# Designing a minibinder for a sensor histidine kinase

The target, a two-component sensor histidine kinase (possibly a single domain): MPLLLIVDDEVDITDTYSMLLELHGYRVITACHGADALDKARQHWPDLVISDCMMPVMNGLELCAALRRLPGGAQLPVILCSGAPERHDLSQSSHNLFLRKPVFFDRLLEEIGRLLPGRP

The starting 67-residue minibinder: SKLRERFLEEVREVAEEFGVDYEEFKWSADLVFDLVEESVPDYSDEEKMEFLKDFVNLYEIMLKREQ

The two are predicted to dock like this:
Amino acid sequence: MPLLLIVDDEVDITDTYSMLLELHGYRVITACHGADALDKARQHWPDLVISDCMMPVMNGLELCAALRRLPGGAQLPVILCSGAPERHDLSQSSHNLFLRKPVFFDRLLEEIGRLLPGRP
Amino acid sequence: SKLRERFLEEVREVAEEFGVDYEEFKWSADLVFDLVEESVPDYSDEEKMEFLKDFVNLYEIMLKREQ
Repeated sequence: MPLLLIVDDEVDITDTYSMLLELHGYRVITACHGADALDKARQHWPDLVISDCMMPVMNGLELCAALRRLPGGAQLPVILCSGAPERHDLSQSSHNLFLRKPVFFDRLLEEIGRLLPGRP
Repeated sequence: SKLRERFLEEVREVAEEFGVDYEEFKWSADLVFDLVEESVPDYSDEEKMEFLKDFVNLYEIMLKREQ
């Protein structure tokens, strides 16, 4: 059962995504910003990360860069979500996919499945 | 079903309030409705509606934050 890390500073968002993704057959851990996400990833290395871009303390771009520096991080799928259009400078974060908000649940499921081949 | 109609009316209201394409949002909403029906078939309509309202609330929060 794949482990997903969901990162957003709004607890209602992470709670609802966790519930829906668990119903769909994933395990989920959540974090409220990038630094929290790093701590949790070190304790329980996830199979995929989904993070908001705009967060206090450590934003999603900074989180992605930090994850890439950890063991196994070069291969870790990272999805970033933003209300703003993707800019060319986002390539510095080395994320795998950028989704513009609103991120509809059917699209999110499709992209998770694409990035985690052979897993439900 | 009457539960799906109740749910989709709330989805339509959020779509109209925030200027989101209802047909695109409805596609995701129908998937979530089917997921709830398949996952907890023995729940009452009120218990199922709690899950469905959490989905609606997710998008209200997401969209309001982006205004």

The binder's second and third helices cover a hydrophobic target surface that includes helical Ile13, Met19, Leu23 and Phe105, and loop residues Pro102 to Phe104. Acidic target residues, including Asp8, Asp9, Asp52 and Asp106, border it.

All structures and binding effects here are computed, not measured. Each candidate mutates the parent, the best binder so far, and replaces it only by ranking higher.

## 1. Glu66→Asn

Glu66, on helix 3, touches target Gly83 and forms a salt bridge with Lys101. Can I order Glu66→Asn without losing binding?

No, predicted binding drops. Asn66 only grazes target Gly83, Lys101 and Pro102, and may be too short to pack there.

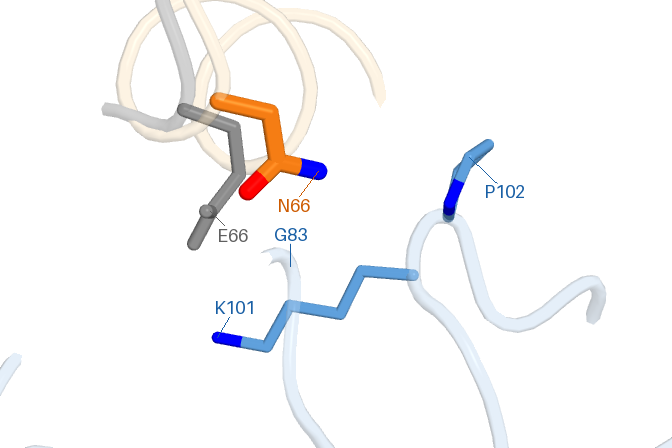
Glu66→Asn near Gly83, Lys101 and Pro102, with the old side chain gray, the new orange and target residues blue. Throughout, dashed lines are the polar contacts of just the one model drawn; only those that persist from model to model count as bonds in the text.

## 2. Phe25→Leu

Phe25, on helix 2, rests against target Phe104. Should Phe25→Leu be avoided?

Yes, predicted binding falls sharply, and no reliable complex emerges. Leucine probably cannot replace the packing between aromatic rings.

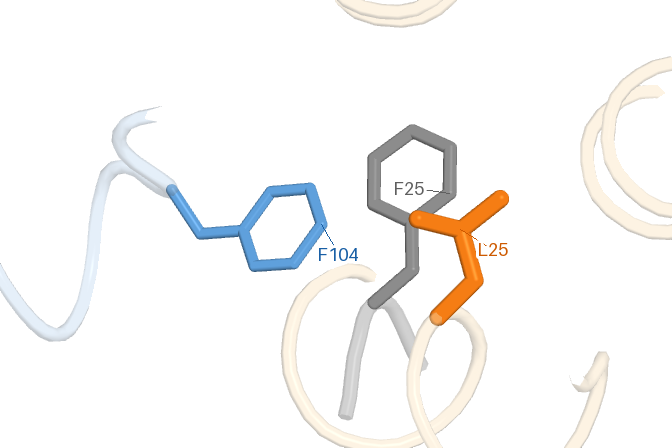
Phe25→Leu beside target Phe104.

## 3. Leu31→Gly

Leu31, on helix 2, contacts target Phe105, Asp106 and Leu109. Which direction does affinity move with Leu31→Gly?

Steeply downward in the prediction, leaving the binder's placement uncertain. Glycine likely both empties a hydrophobic contact and loosens the helix.

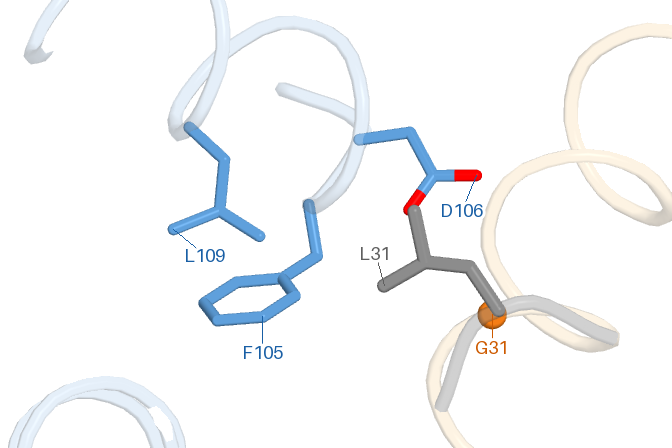
Leu31→Gly beside target Phe105, Asp106 and Leu109.

## 4. Glu24→Lys

Glu24, on helix 2, lies against target Phe104. Can I order Glu24→Lys without worrying about binding?

No, expect a large loss. The binder has no dependable modelled position, and the original contact does not explain why.

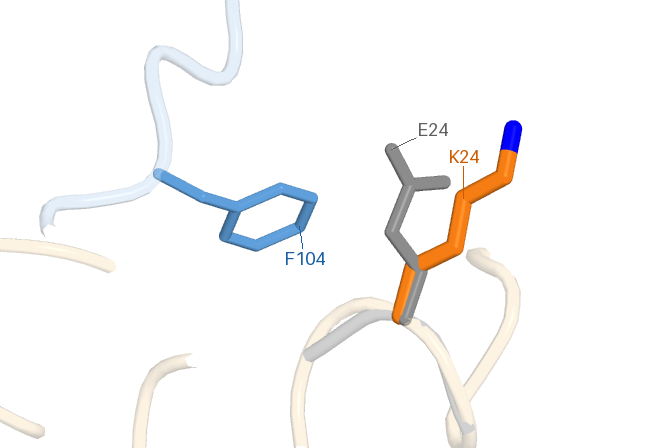
Glu24→Lys, overlaid on the parent's pose, beside target Phe104.

## 5. Glu66→Gln

Glu66 meets target Gly83 and pairs with Lys101. Should Glu66→Gln be avoided?

Yes, computed binding drops steeply, with no convincing docking. Glutamine may suffer from staying polar while giving up the salt bridge.

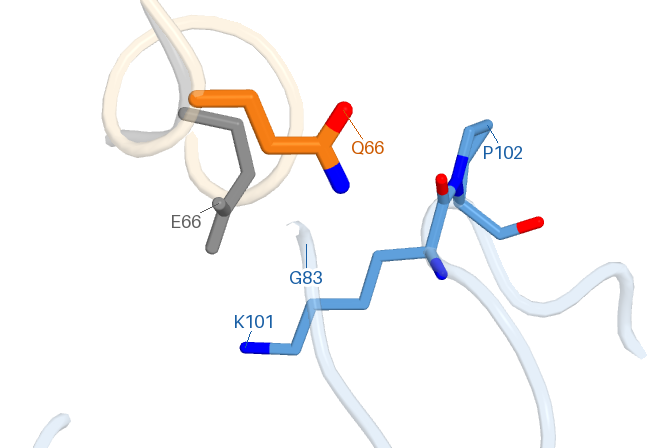
Glu66→Gln near target Gly83, Lys101 and Pro102.

## 6. Leu63→Ser

Leu63, on helix 3, covers target Pro102. Which way does affinity move with Leu63→Ser?

Far downward in the model, which finds no trustworthy arrangement. Small, polar serine presumably leaves the proline ring uncovered.

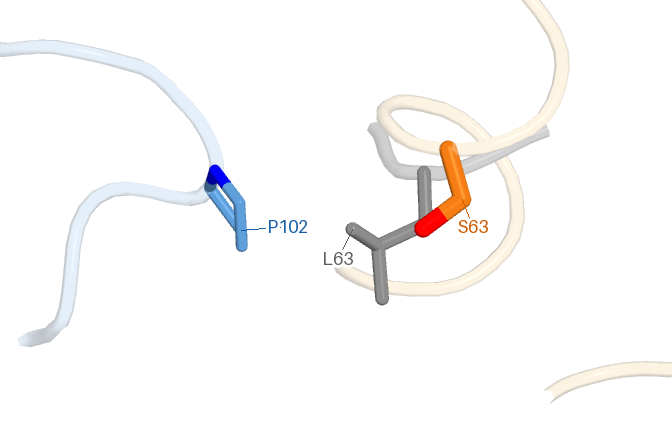
Leu63→Ser beside target Pro102.

## 7. Ser39→Arg

Ser39, on helix 2, just brushes target Leu23. Can I order Ser39→Arg without losing binding?

Yes, predicted binding improves greatly, and this becomes the parent. Arg39 lies against target Leu23 and hydrogen-bonds to its backbone. Reach probably matters: arginine offers a long stem for packing and a tip that donates hydrogen bonds.

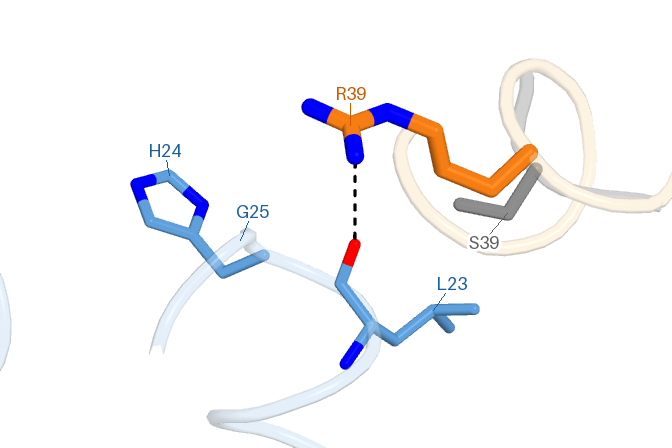
Ser39→Arg near target Leu23, His24 and Gly25.

## 8. Met62→Ile

Met62, on helix 3, contacts target Lys101 and Pro102. Should Met62→Ile be avoided?

In this parent, yes: predicted binding falls sharply. Ile62 meets target Ile13 instead, while binder Ile61 loses target Glu10 and binder Glu66 loses target Gly83. The shorter, branched side chain seems to give up the loop in this setting.

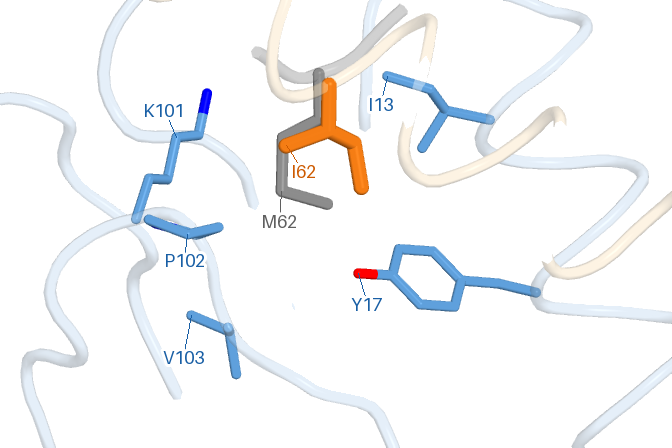
Met62→Ile among target Ile13, Tyr17, Lys101 and Pro102.

## 9. Val32→Ile/Leu58→Ile/Ile61→Phe

Val32, on helix 2, touches target Phe105. On helix 3, Leu58 meets target Ile13, Thr16 and Tyr17, and Ile61 meets target Glu10, Asp12 and Ile13. Where does affinity go with these three mutations?

Sharply downward, by prediction, with no credible bound structure. Added bulk or altered branching may spoil a close fit, but no single mutation can be blamed.

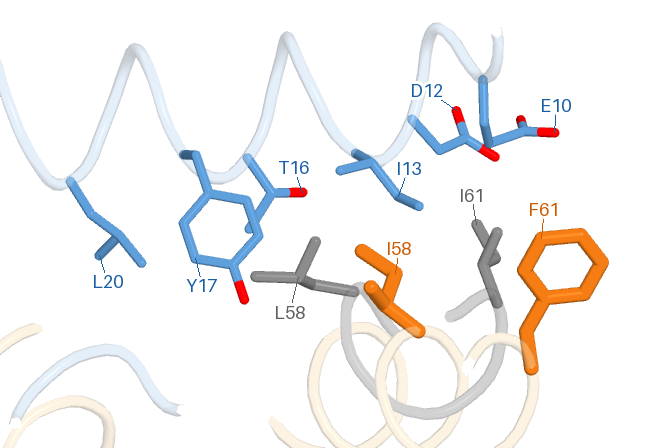
Leu58→Ile/Ile61→Phe near target Glu10, Asp12, Ile13, Thr16 and Tyr17.

## 10. Asp54→Arg

Asp54, on helix 3, leans on target Met19. Can I order Asp54→Arg without sacrificing binding?

Yes, binding is predicted to improve, and the mutation is carried forward. Arg54 still touches Met19, with no new salt bridge. Removing a negative charge near target Asp15 may be what helps.

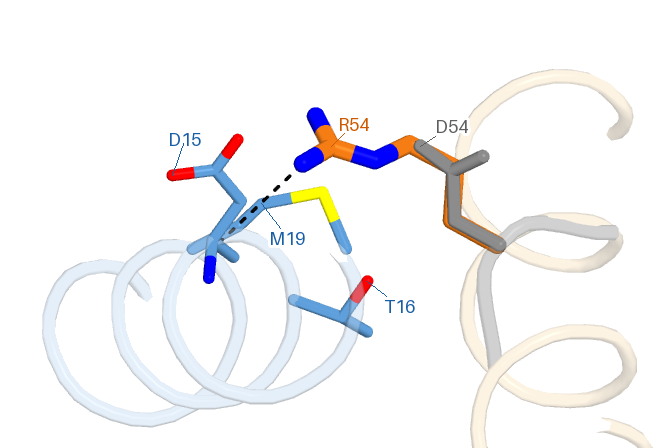
Asp54→Arg near target Asp15, Thr16 and Met19.

## 11. Phe55→Tyr

Phe55, on helix 3, skims target Thr16, Leu20 and Phe105. Should Phe55→Tyr be avoided?

Yes, modelled binding drops, although Tyr55 now presses against target Leu20. Its hydroxyl may be costly to bury in these largely nonpolar surroundings.

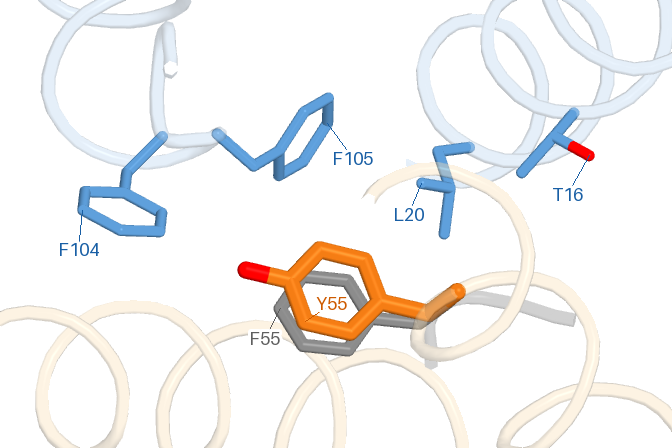
Phe55→Tyr among target Thr16, Leu20, Phe104 and Phe105.

## 12. Glu66→Leu

Glu66 still touches target Gly83 and bridges to Lys101. Which direction does affinity move with Glu66→Leu?

Hardly anywhere in the prediction, so the parent stays. Leu66 packs against target Lys101. Nonpolar contact may offset the lost salt bridge as asparagine and glutamine could not, though those were tried in an earlier parent.

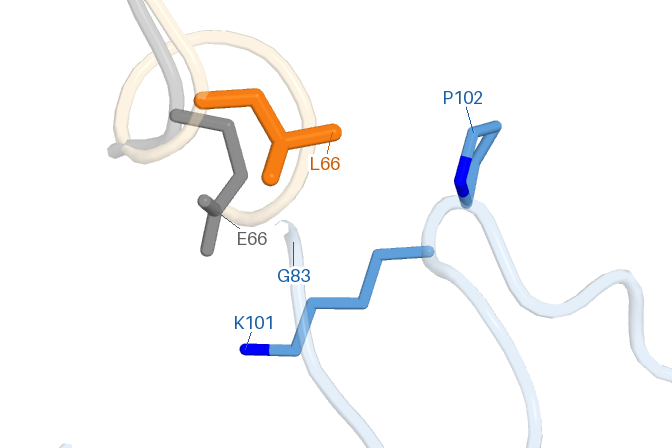
Glu66→Leu near target Gly83, Lys101 and Pro102.

## 13. Trp27→Arg/Phe51→Ile/Met62→Ile

Trp27, on helix 2, touches target Asp106. On helix 3, Phe51 covers target Met19 and Leu23, and Met62 meets target Lys101 and Pro102. Can I order this combination without losing binding?

Yes, computed binding improves, making this the parent. Arg27 forms a salt bridge with target Asp106, Ile51 keeps target Met19, and Ile62 touches target Ile13 and Pro102. Binder Ser28 loses target Phe104, and binder Ile61 loses target Glu10.

The new charge pair plausibly helps, but it is never tested alone. Met62→Ile, harmful by itself, is evidently tolerated in this company.

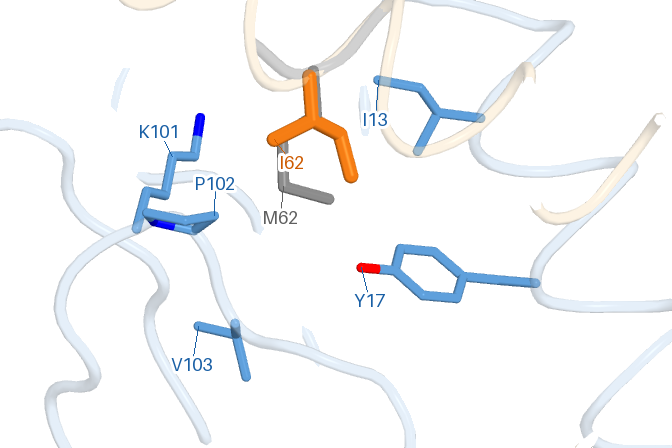
Met62→Ile among target Ile13, Tyr17, Lys101 and Pro102.

## 14. Glu24→Tyr/Val40→Trp/Ile61→Ala

Glu24 contacts target Phe104, loop residue Val40 grazes target Leu23, and Ile61 meets target Asp12 and Ile13. Should this combination be avoided?

Yes, predicted binding drops. Tyr24 keeps target Phe104 and Trp40 settles against target Leu23, but Ala61 makes no lasting contact.

Elsewhere, binder Val32 gains target Leu20, binder Arg65 pairs with target Glu10, binder Ile62 trades target Ile13 for Tyr17, and binder Leu31 loses target Asp106. Reduced packing on target Ile13 may outweigh the gains, though the mutations' effects cannot be separated.

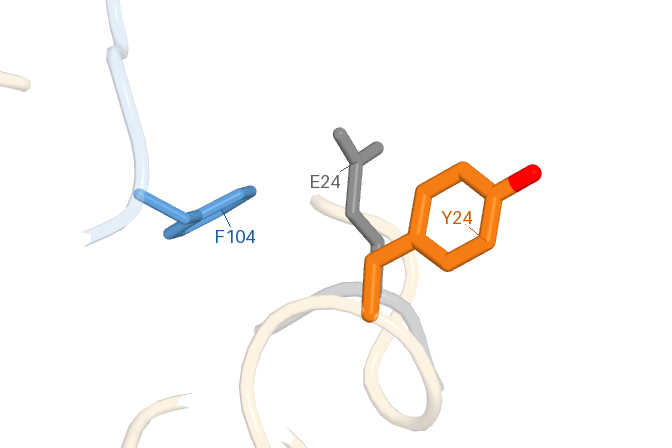
Glu24→Tyr beside target Phe104.

## 15. Val20→Leu/Glu24→Gln/Val40→Ile

Loop residue Val20 and helical Glu24 both touch target Phe104, while Val40 brushes target Leu23. Which way does affinity move with these mutations?

Predicted affinity stays about level, and the parent remains. All three positions keep their contacts, and binder Tyr59 gains target Pro102. Position 24 apparently needs no negative charge here.

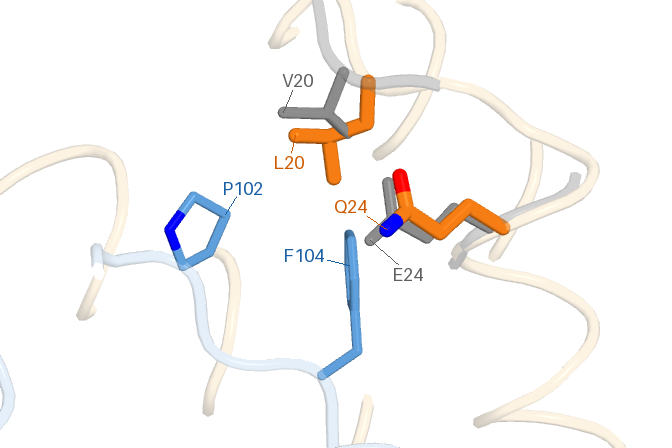
Val20→Leu/Glu24→Gln near target Pro102 and Phe104.

## 16. Phe33→Ala/Arg54→Met/Glu66→Leu

Phe33, on helix 2, has no consistent target contact, Arg54 touches target Met19, and Glu66 pairs with target Lys101. Can I order these mutations without losing binding?

Yes, binding is expected to hold steady, though the parent is unchanged. Ala33 stays clear of the target, Met54 contacts target Thr16 and Met19, and Leu66 meets target Gly83, Lys101 and Pro102. Packing may substitute for charge at the latter two positions.

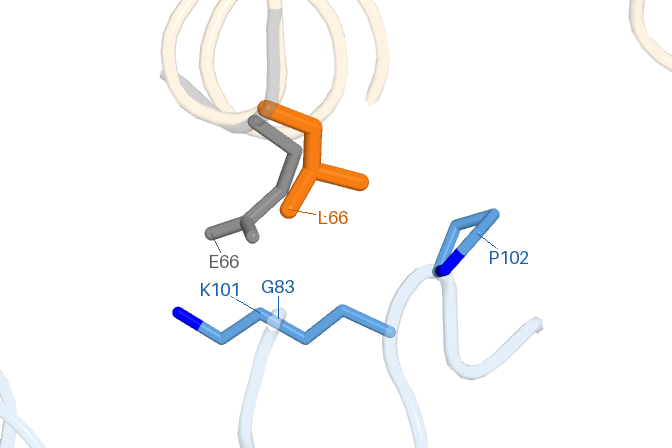
Glu66→Leu near target Gly83, Lys101 and Pro102.

## 17. Ile51→Val

Ile51 rests on target Met19. Should Ile51→Val be avoided?

Not necessarily; it is predicted to be neutral, and the parent keeps isoleucine. Val51 still reaches Met19, suggesting that the extra carbon contributes little.

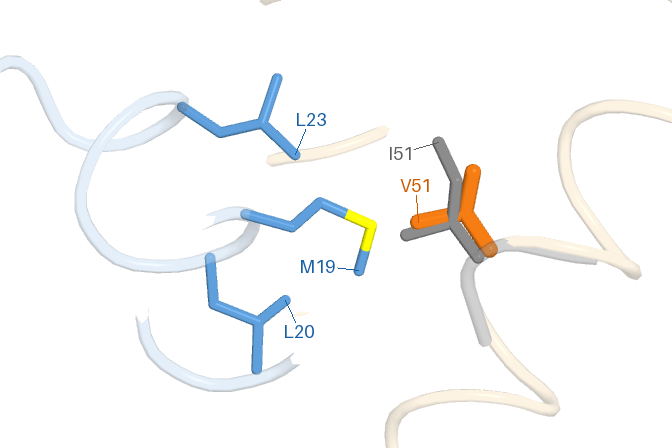
Ile51→Val near target Met19, Leu20 and Leu23.

## 18. Ser28→Ala

Ser28, on helix 2, touches target Asp106 and hydrogen-bonds to the backbone of target Phe105 and Asp106. Which direction does affinity move with Ser28→Ala?

Essentially nowhere in the model, so serine stays. Ala28 loses the hydrogen bonds but nestles against target Phe104 and Asp106. That packing, with alanine's preference for helices, may compensate.

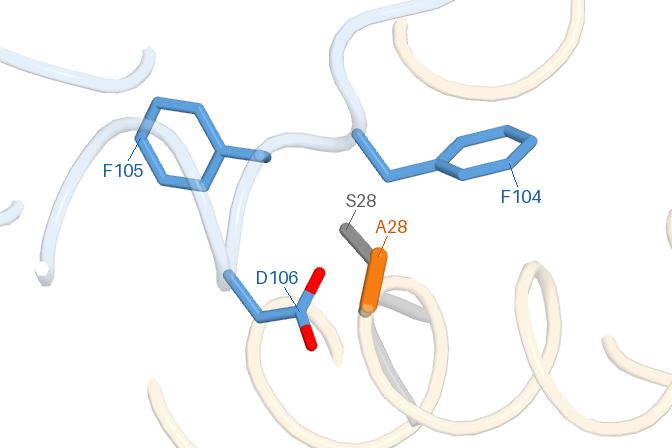
Ser28→Ala near target Phe104, Phe105 and Asp106.

## What this target wants

Candidate 13 is the overall best, with far better predicted binding than the start. It carries Trp27→Arg/Ser39→Arg/Phe51→Ile/Asp54→Arg/Met62→Ile.

Its sequence: SKLRERFLEEVREVAEEFGVDYEEFKRSADLVFDLVEERVPDYSDEEKMEILKRFVNLYEIILKREQ

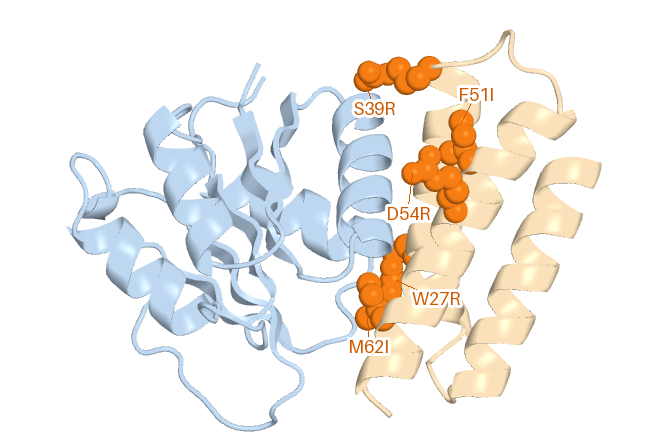
The final complex, with the target pale blue, the binder pale orange and side chains that differ from the start as orange spheres.

The predictions favor a well-fitted hydrophobic center: aromatic Phe25 against target Phe104, Leu31 against target Phe105 and Leu109, and Leu63 over target Pro102. Binder Val32, Leu58 and Ile61 also look worth keeping, although they were changed only in combinations.

Around that center, they favor Arg39 reaching the backbone of target Leu23, a long, nonacidic residue at binder position 54 and, less certainly, Arg27 facing target Asp106. Binder Tyr59 hydrogen-bonds to the target backbone, and binder Arg65 pairs with target Asp8, Asp9 and Asp52, though neither was varied.

There is modelled room for serine or alanine at binder position 28, isoleucine or valine at 51, and glutamate or leucine at 66. The predictions discourage shrinking the hydrophobic anchors at 25, 31 and 63, as well as lysine at 24, tyrosine at 55, amides at 66 and Met62→Ile on its own.